The target is a DUF4232 domain-containing protein from an uncultured Jatrophihabitans species: MSSAAPRSTCTNVTVRVIRGSAAQGIEFAALQFSNAGKKACELYGYPMATLRLQGKQIGTPAQPATTATSAMKLAPGGTAESRLVDYVSCQAPLSDSVRVVVPGSTIHTVRPAQLRACVLRVGKLGQPE

The starting design is a helical minibinder of 88 residues: DSFLVFFNFDEFFYDFIYGLDDDGYSREDRRTIRRWRRQMRRFYRKNRRRYRRLYRAAGNSPAARRAVYQKMLKAFARFLLDGDEDVL

In silico complex, binder last:
Amino acid sequence: MSSAAPRSTCTNVTVRVIRGSAAQGIEFAALQFSNAGKKACELYGYPMATLRLQGKQIGTPAQPATTATSAMKLAPGGTAESRLVDYVSCQAPLSDSVRVVVPGSTIHTVRPAQLRACVLRVGKLGQPE
Amino acid sequence: DSFLVFFNFDEFFYDFIYGLDDDGYSREDRRTIRRWRRQMRRFYRKNRRRYRRLYRAAGNSPAARRAVYQKMLKAFARFLLDGDEDVL
């Protein structure tokens, strides 16, 4: 499956990282992308998510969990959700934040997140509901 | 590996599910957390008999119980990543 070029039409996107939970061997958070613009728009692709600690990248960017196409239309105020899951089997440090790039876009932000970059995967966009 | 011999499947999921209800969340974030809690409770209820049976079959062997634990973690991680696709 080919990845999408930066062809998302959403230009005003709010990114939230919602702290999930952790137990031995698994850690979880969600990424939410909200259309803060006044017109409907589309997101194409998977988010890019890279863990950071004290301002430095740790590990490699999260890899898509599947090869499925990820795309979603958002009405004004609409929200898409993608999930970050790490199955920890290594001694990677715990992050203090994550840099998130909006799918198919150059829009990015850094938000608090405590995850390890051992086997970090990112899911396709879906309805949060 | 003696701690894994005493692993409690139900207690693990209770701690994981209710660990999501942490401070500082907005009204919208709390709605999201409640949705996740419902989805995780569903995964737990659908799978608890299977994993309890597997743990019983593993007996008191730490290696066998660790294998069941890791199998459960992989299934749960897949569920967390794909949860929207598998709505009932």

The site spans several target strands and their neighboring loops. The binder's second helix lies along target S21 to A23, its third crosses I18 and F28 between the charged R16, E81 and R83, and its fourth reaches I26, V85 and Y87. All structures and outcomes here come from computation, with no binding ever measured. Each round mutates the best design so far, called the parent.

Round 1 changes F to E at position 16 and L to K at position 81. The phenylalanine rests against target S21 to A23, I26 and F28, and the leucine against A65, V85, R121 and V122. The complex is predicted to be far weaker than the parent's. No reliable pose emerges, plausibly because charges now occupy largely nonpolar sites.

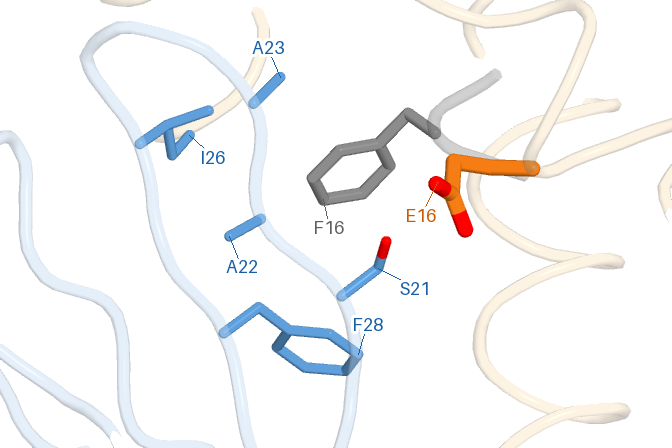
F to E at position 16, overlaid on the parent's pose, with the old side chain gray, the new one orange, and target S21 to A23, I26 and F28 blue. Here and below, any dashes link polar atoms that lie close in one sampled model; the description keeps to bonds found in a majority of the models.

Round 2 changes A to V at position 77, against target Y87, and L to P at position 80, which contacts F28 and V85 and hydrogen-bonds to R83 through its backbone. The pair is a large predicted setback, leaving the binder's placement uncertain. Proline lacks an amide hydrogen and may distort the fourth helix, though valine could also contribute.

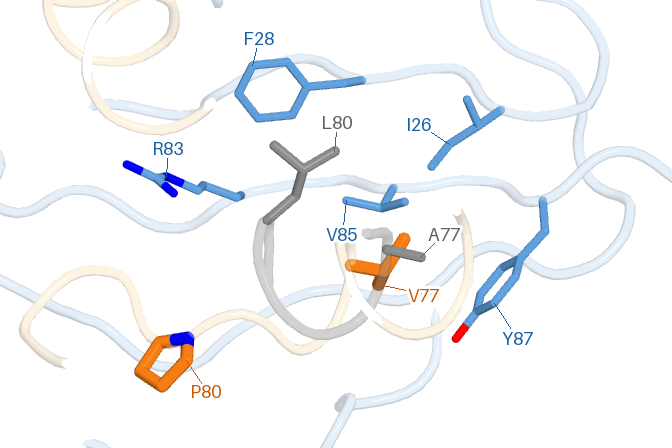
A to V at position 77 and L to P at position 80, overlaid on the parent's pose near target F28, V85 and Y87.

Round 3 combines L to P at position 80 with R to E at position 38, Y to R at position 69 and D to S at position 82. R38 has no lasting contact, Y69 hydrogen-bonds to target Q24's backbone, and D82 grazes T66. This binder should bind far less avidly, and again finds no dependable pose. The recurring proline is a suspect, but is never tested alone.

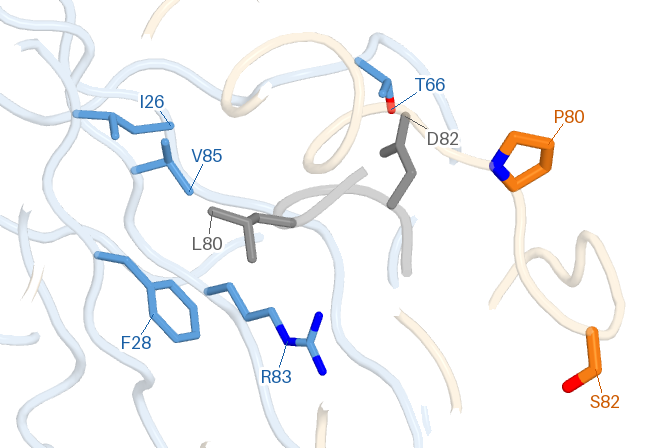
L to P at position 80 and D to S at position 82, overlaid on the parent's pose near target F28, T66 and R83.

Round 4 changes F to M at position 16, facing target S21 to A23, I26 and F28. The modelled complex is about as tight as the parent's, and the parent stays. Methionine keeps a backbone hydrogen bond to S21 and touches A23 and F28, suggesting that a flexible nonpolar chain can replace the ring.

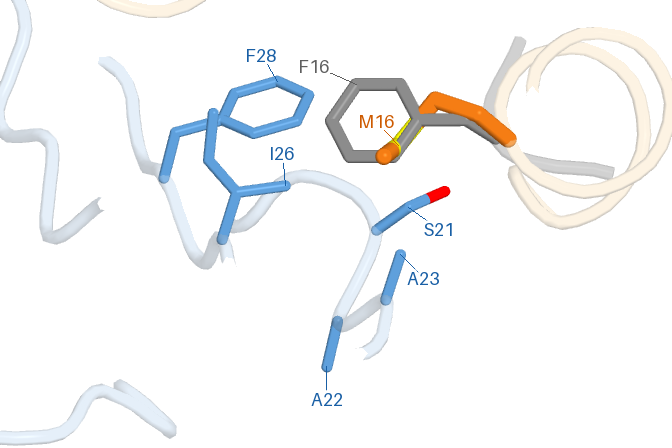
F to M at position 16, beside target S21, A23 and F28.

Round 5 changes D to R at position 15 and F to N at position 79, which only brush target S21 and R83, respectively. Together they improve predicted binding, and the variant becomes the parent. Neither new residue holds a contact. Elsewhere, binder W36, Y69 and L81 gain packing while F16 and W36 lose some, so the cause is unclear.

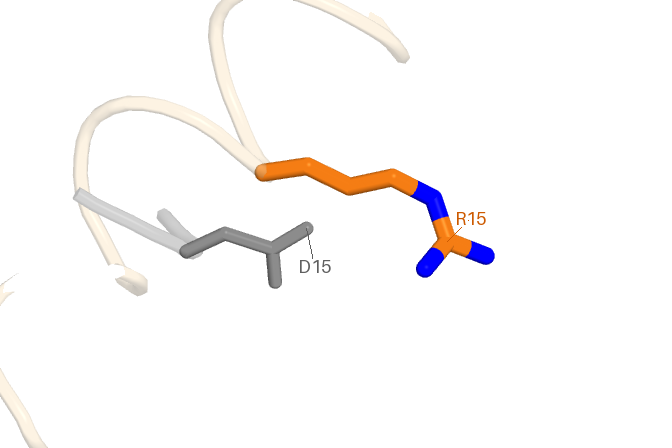
D to R at position 15, with no target residue near enough to draw.

Round 6 changes F to Q at position 3, G to T at position 19, Q to F at position 70 and V to P at position 87. F3 touches target Q24 and V87 touches target A65, while G19 skims S21 and Q70 skims Y87 to S89. This binder is expected to bind less avidly. T19 hydrogen-bonds to S21, but the other new residues make no lasting contact, and lost packing may outweigh that bond.

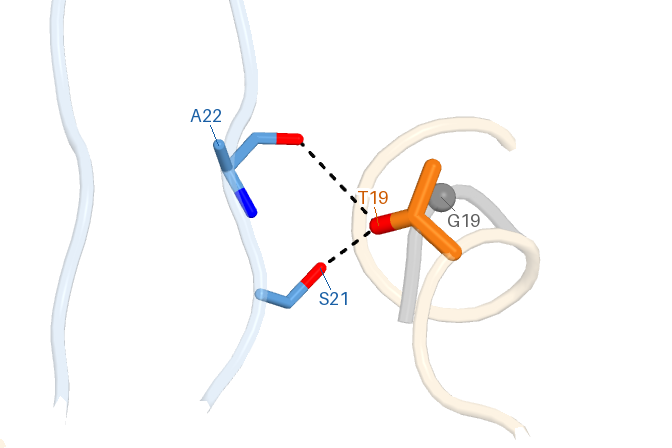
G to T at position 19, beside target S21 and A22.

Round 7 changes only G to Q at position 19, at the fringe of target S21. The complex is predicted to be less tight. Glutamine lies against S21, but binder F76, L80 and L88 lose contact with target I26, V85 and Y87, perhaps because the binder shifts.

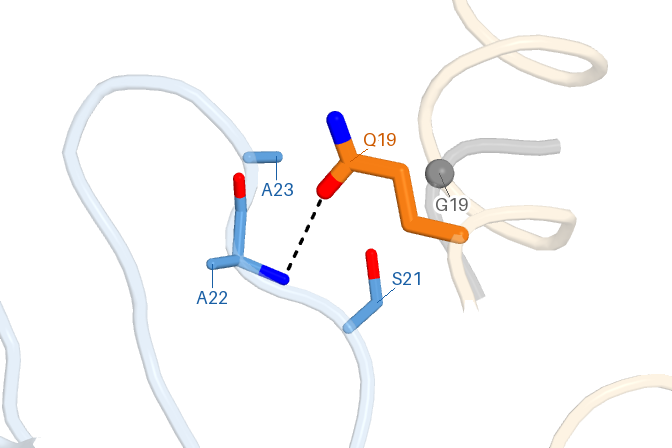
G to Q at position 19, beside target S21 to A23.

Round 8 changes D to L at position 29, where aspartate forms a salt bridge with target R16 and touches I18. This is a large setback for computed binding, with no trustworthy pose. Leucine could suit I18 but cannot pair with arginine, so the charge probably matters.

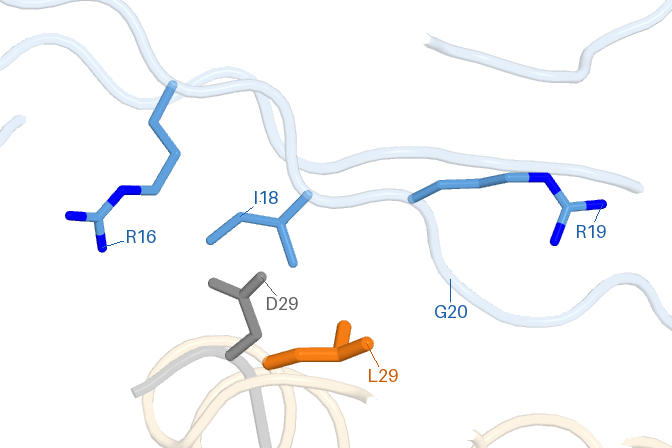
D to L at position 29, near target R16 and I18.

Round 9 changes F to E at position 6, F to M at position 16, G to Q at position 19 and Q to E at position 39. F6 has no stable contact, F16 touches target A23 and I26, G19 grazes S21, and Q39 hydrogen-bonds to R83. This binder should bind more avidly in the model, and all four mutations carry forward.

E39 forms a salt bridge with target R83, M16 engages S21, A23 and F28, and E6 and Q19 hold no contacts. Since M16 alone was neutral and Q19 alone unfavorable, the salt bridge is an attractive explanation, though it is not isolated.

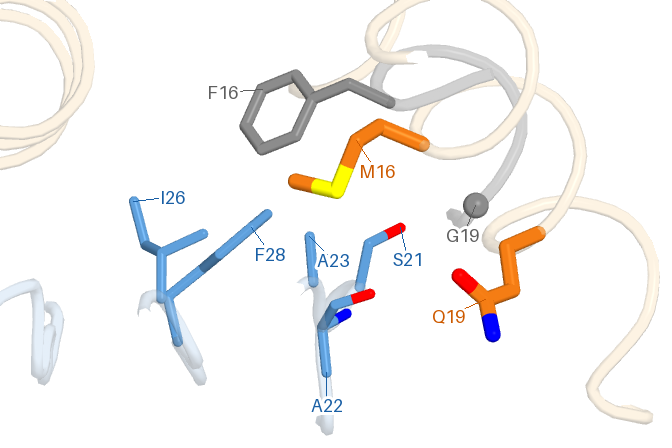
F to M at position 16 and G to Q at position 19, beside target S21, A23 and F28.

Round 10 changes M to F at position 16, L to F at position 20, D to E at position 23 and M to G at position 72. M16 meets target S21, A23 and F28, L20 meets G20 and S21, and the others make no lasting contact. The predicted complex is weaker. F20 reaches target F28, but F16 loses S21, and glycine may loosen the fourth helix. These effects cannot be separated.

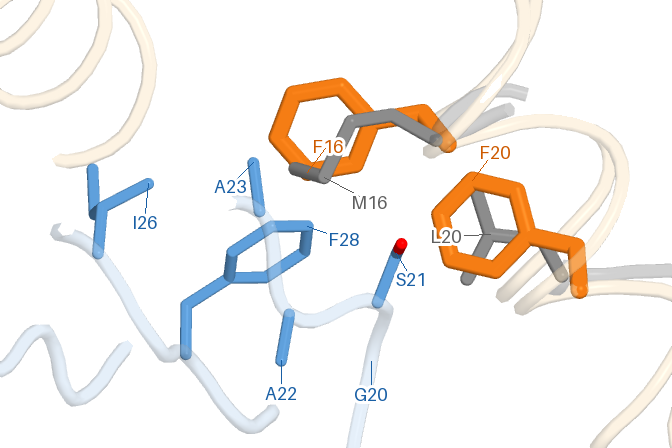
M to F at position 16 and L to F at position 20, near target G20, S21 and F28.

Round 11 changes L to S at position 81, nestled among target A65, R83, V85, R121 and V122. Predicted binding suffers a large setback, and no convincing pose remains. Small, polar serine probably cannot fill this hollow. Together with lysine in round 1, this suggests a need for nonpolar bulk.

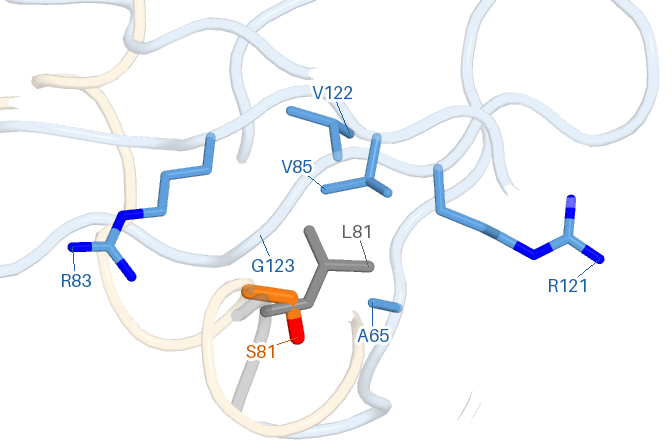
L to S at position 81, overlaid on the parent's pose among target A65, V85, R121 and V122.

Round 12 changes Q to N at position 70, which lightly touches target Y87 to S89. This binder is expected to bind far less avidly. Asparagine holds no contact, and binder M16, K74 and D84 lose interactions with target S21, Y87 and A65. The old residue's faint contacts do not explain so large an effect.

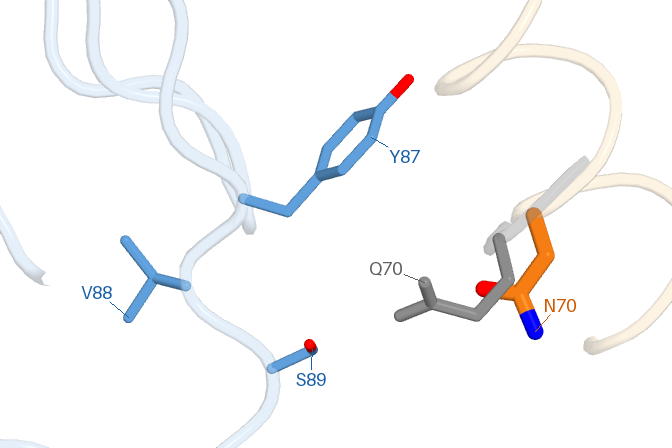
Q to N at position 70, near target Y87 to S89.

Round 13 changes G to D at position 24, a loop residue without a steady target contact. The complex is predicted to be tighter, and this variant becomes the parent. Aspartate just reaches target R19, binder Y25 settles against that arginine, and binder Q19 engages S21 and the A22 backbone. Charge attraction or a steadier loop may be responsible, although no new salt bridge appears.

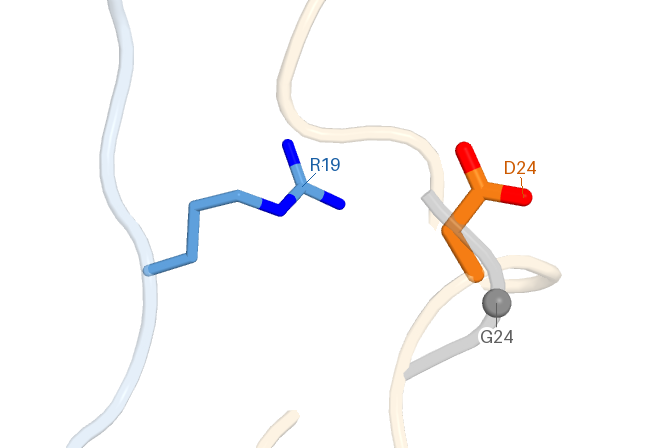
G to D at position 24, near target R19.

Round 14 changes Y to F at position 69 and L to K at position 73. The tyrosine touches and hydrogen-bonds to target Q24, and the leucine covers G25 and I26. The pair is a large setback for modelled binding. F69 loses Q24, while K73 retains only I26. Either the missing hydroxyl or the new charge could be costly.

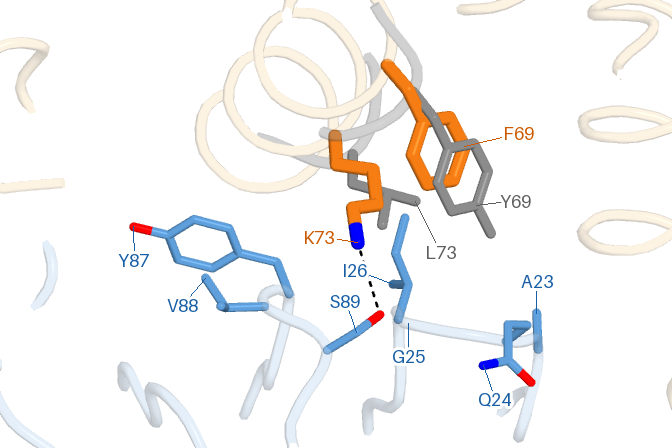
Y to F at position 69 and L to K at position 73, near target Q24 to I26.

Round 15 changes W to E at position 36, whose ring spreads over target I18 to G20 and F28 to A30. This binder is predicted to bind less avidly. Glutamate hydrogen-bonds to S21, which apparently cannot replace broad packing across the strands.

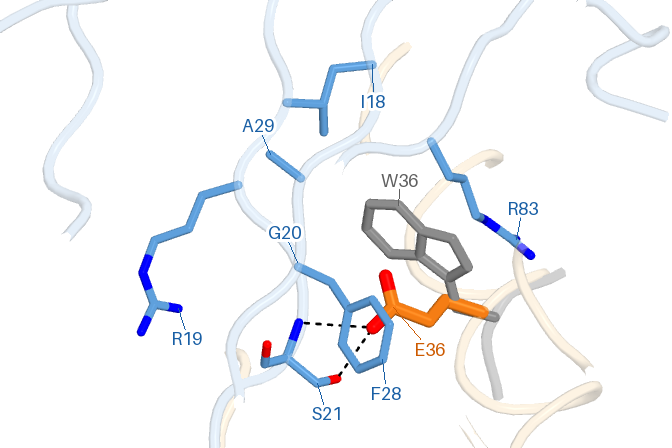
W to E at position 36, near target I18, S21 and F28.

Round 16 changes N to S at position 8, a loop residue with no lasting contact, and L to K at position 73, over target G25 and I26. The computed complex is far weaker. Lysine gains a salt bridge with target D86 and hydrogen bonds to G25, V88 and S89, yet binder F12 and M16 lose hold of A23 and S21. Both K73 variants fare badly, suggesting a preference for leucine, although neither isolates it.

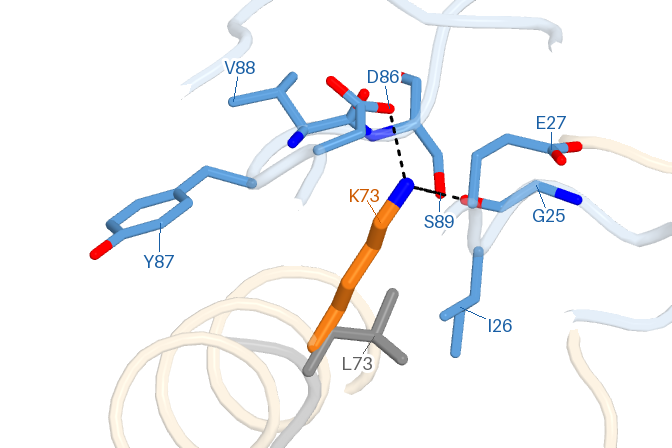
L to K at position 73, among target G25, I26 and D86 to S89.

Round 17 changes A to G at position 64, a fourth-helix residue without a steady target contact. This is a large predicted setback. Glycine makes no contact either, and the small shifts elsewhere explain little. Its flexibility may destabilize the helix.

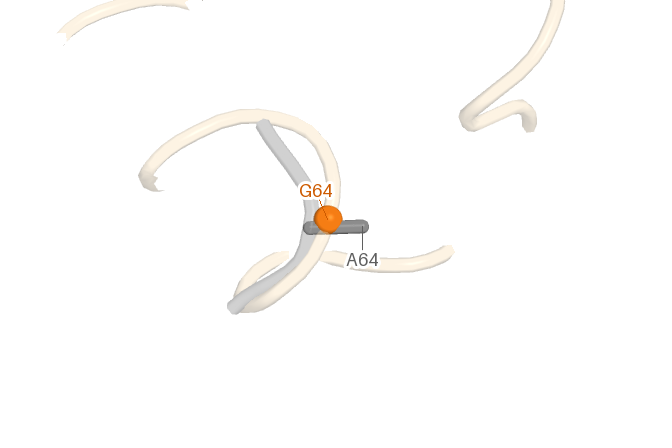
A to G at position 64, with no target residue near enough to draw.

The best design is the round 13 variant, which keeps the mutations of rounds 5 and 9. It has a confidently modelled interface and is predicted to bind far better than the start: DSFLVEFNFDEFFYRMIYQLDDDDYSREDRRTIRRWRREMRRFYRKNRRRYRRLYRAAGNSPAARRAVYQKMLKAFARNLLDGDEDVL

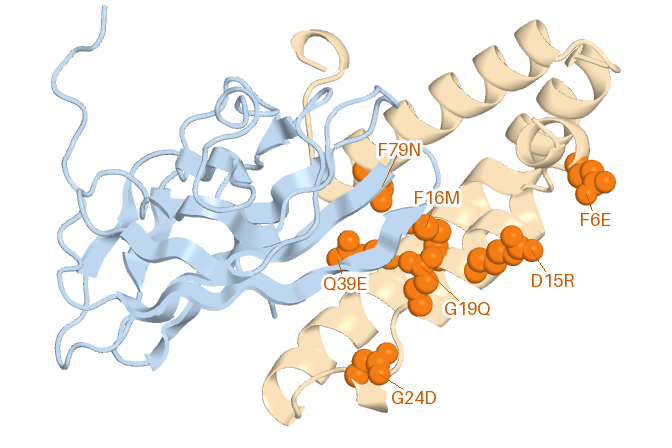
The final complex, with the target pale blue, the binder pale orange and side chains that differ from the start as orange spheres.

Against this target, the predictions favor nonpolar packing bordered by acidic residues. Binder position 36 suits a broad aromatic ring over the strands, position 81 a leucine against target A65, V85 and V122, and position 16 methionine or phenylalanine near A23 and F28. Binder L73, L80 and Y69 also appear worth keeping, though they were changed only in combinations. Acidic side chains suit the target's arginines, with binder D29 at R16, D24 near R19 and, less certainly, E39 at R83.

The predictions disfavor polar or charged replacements at the main packing positions, even when these add hydrogen bonds. They also argue against proline or glycine in the fourth helix and against shortening binder Q70, so even residues with little target contact need care.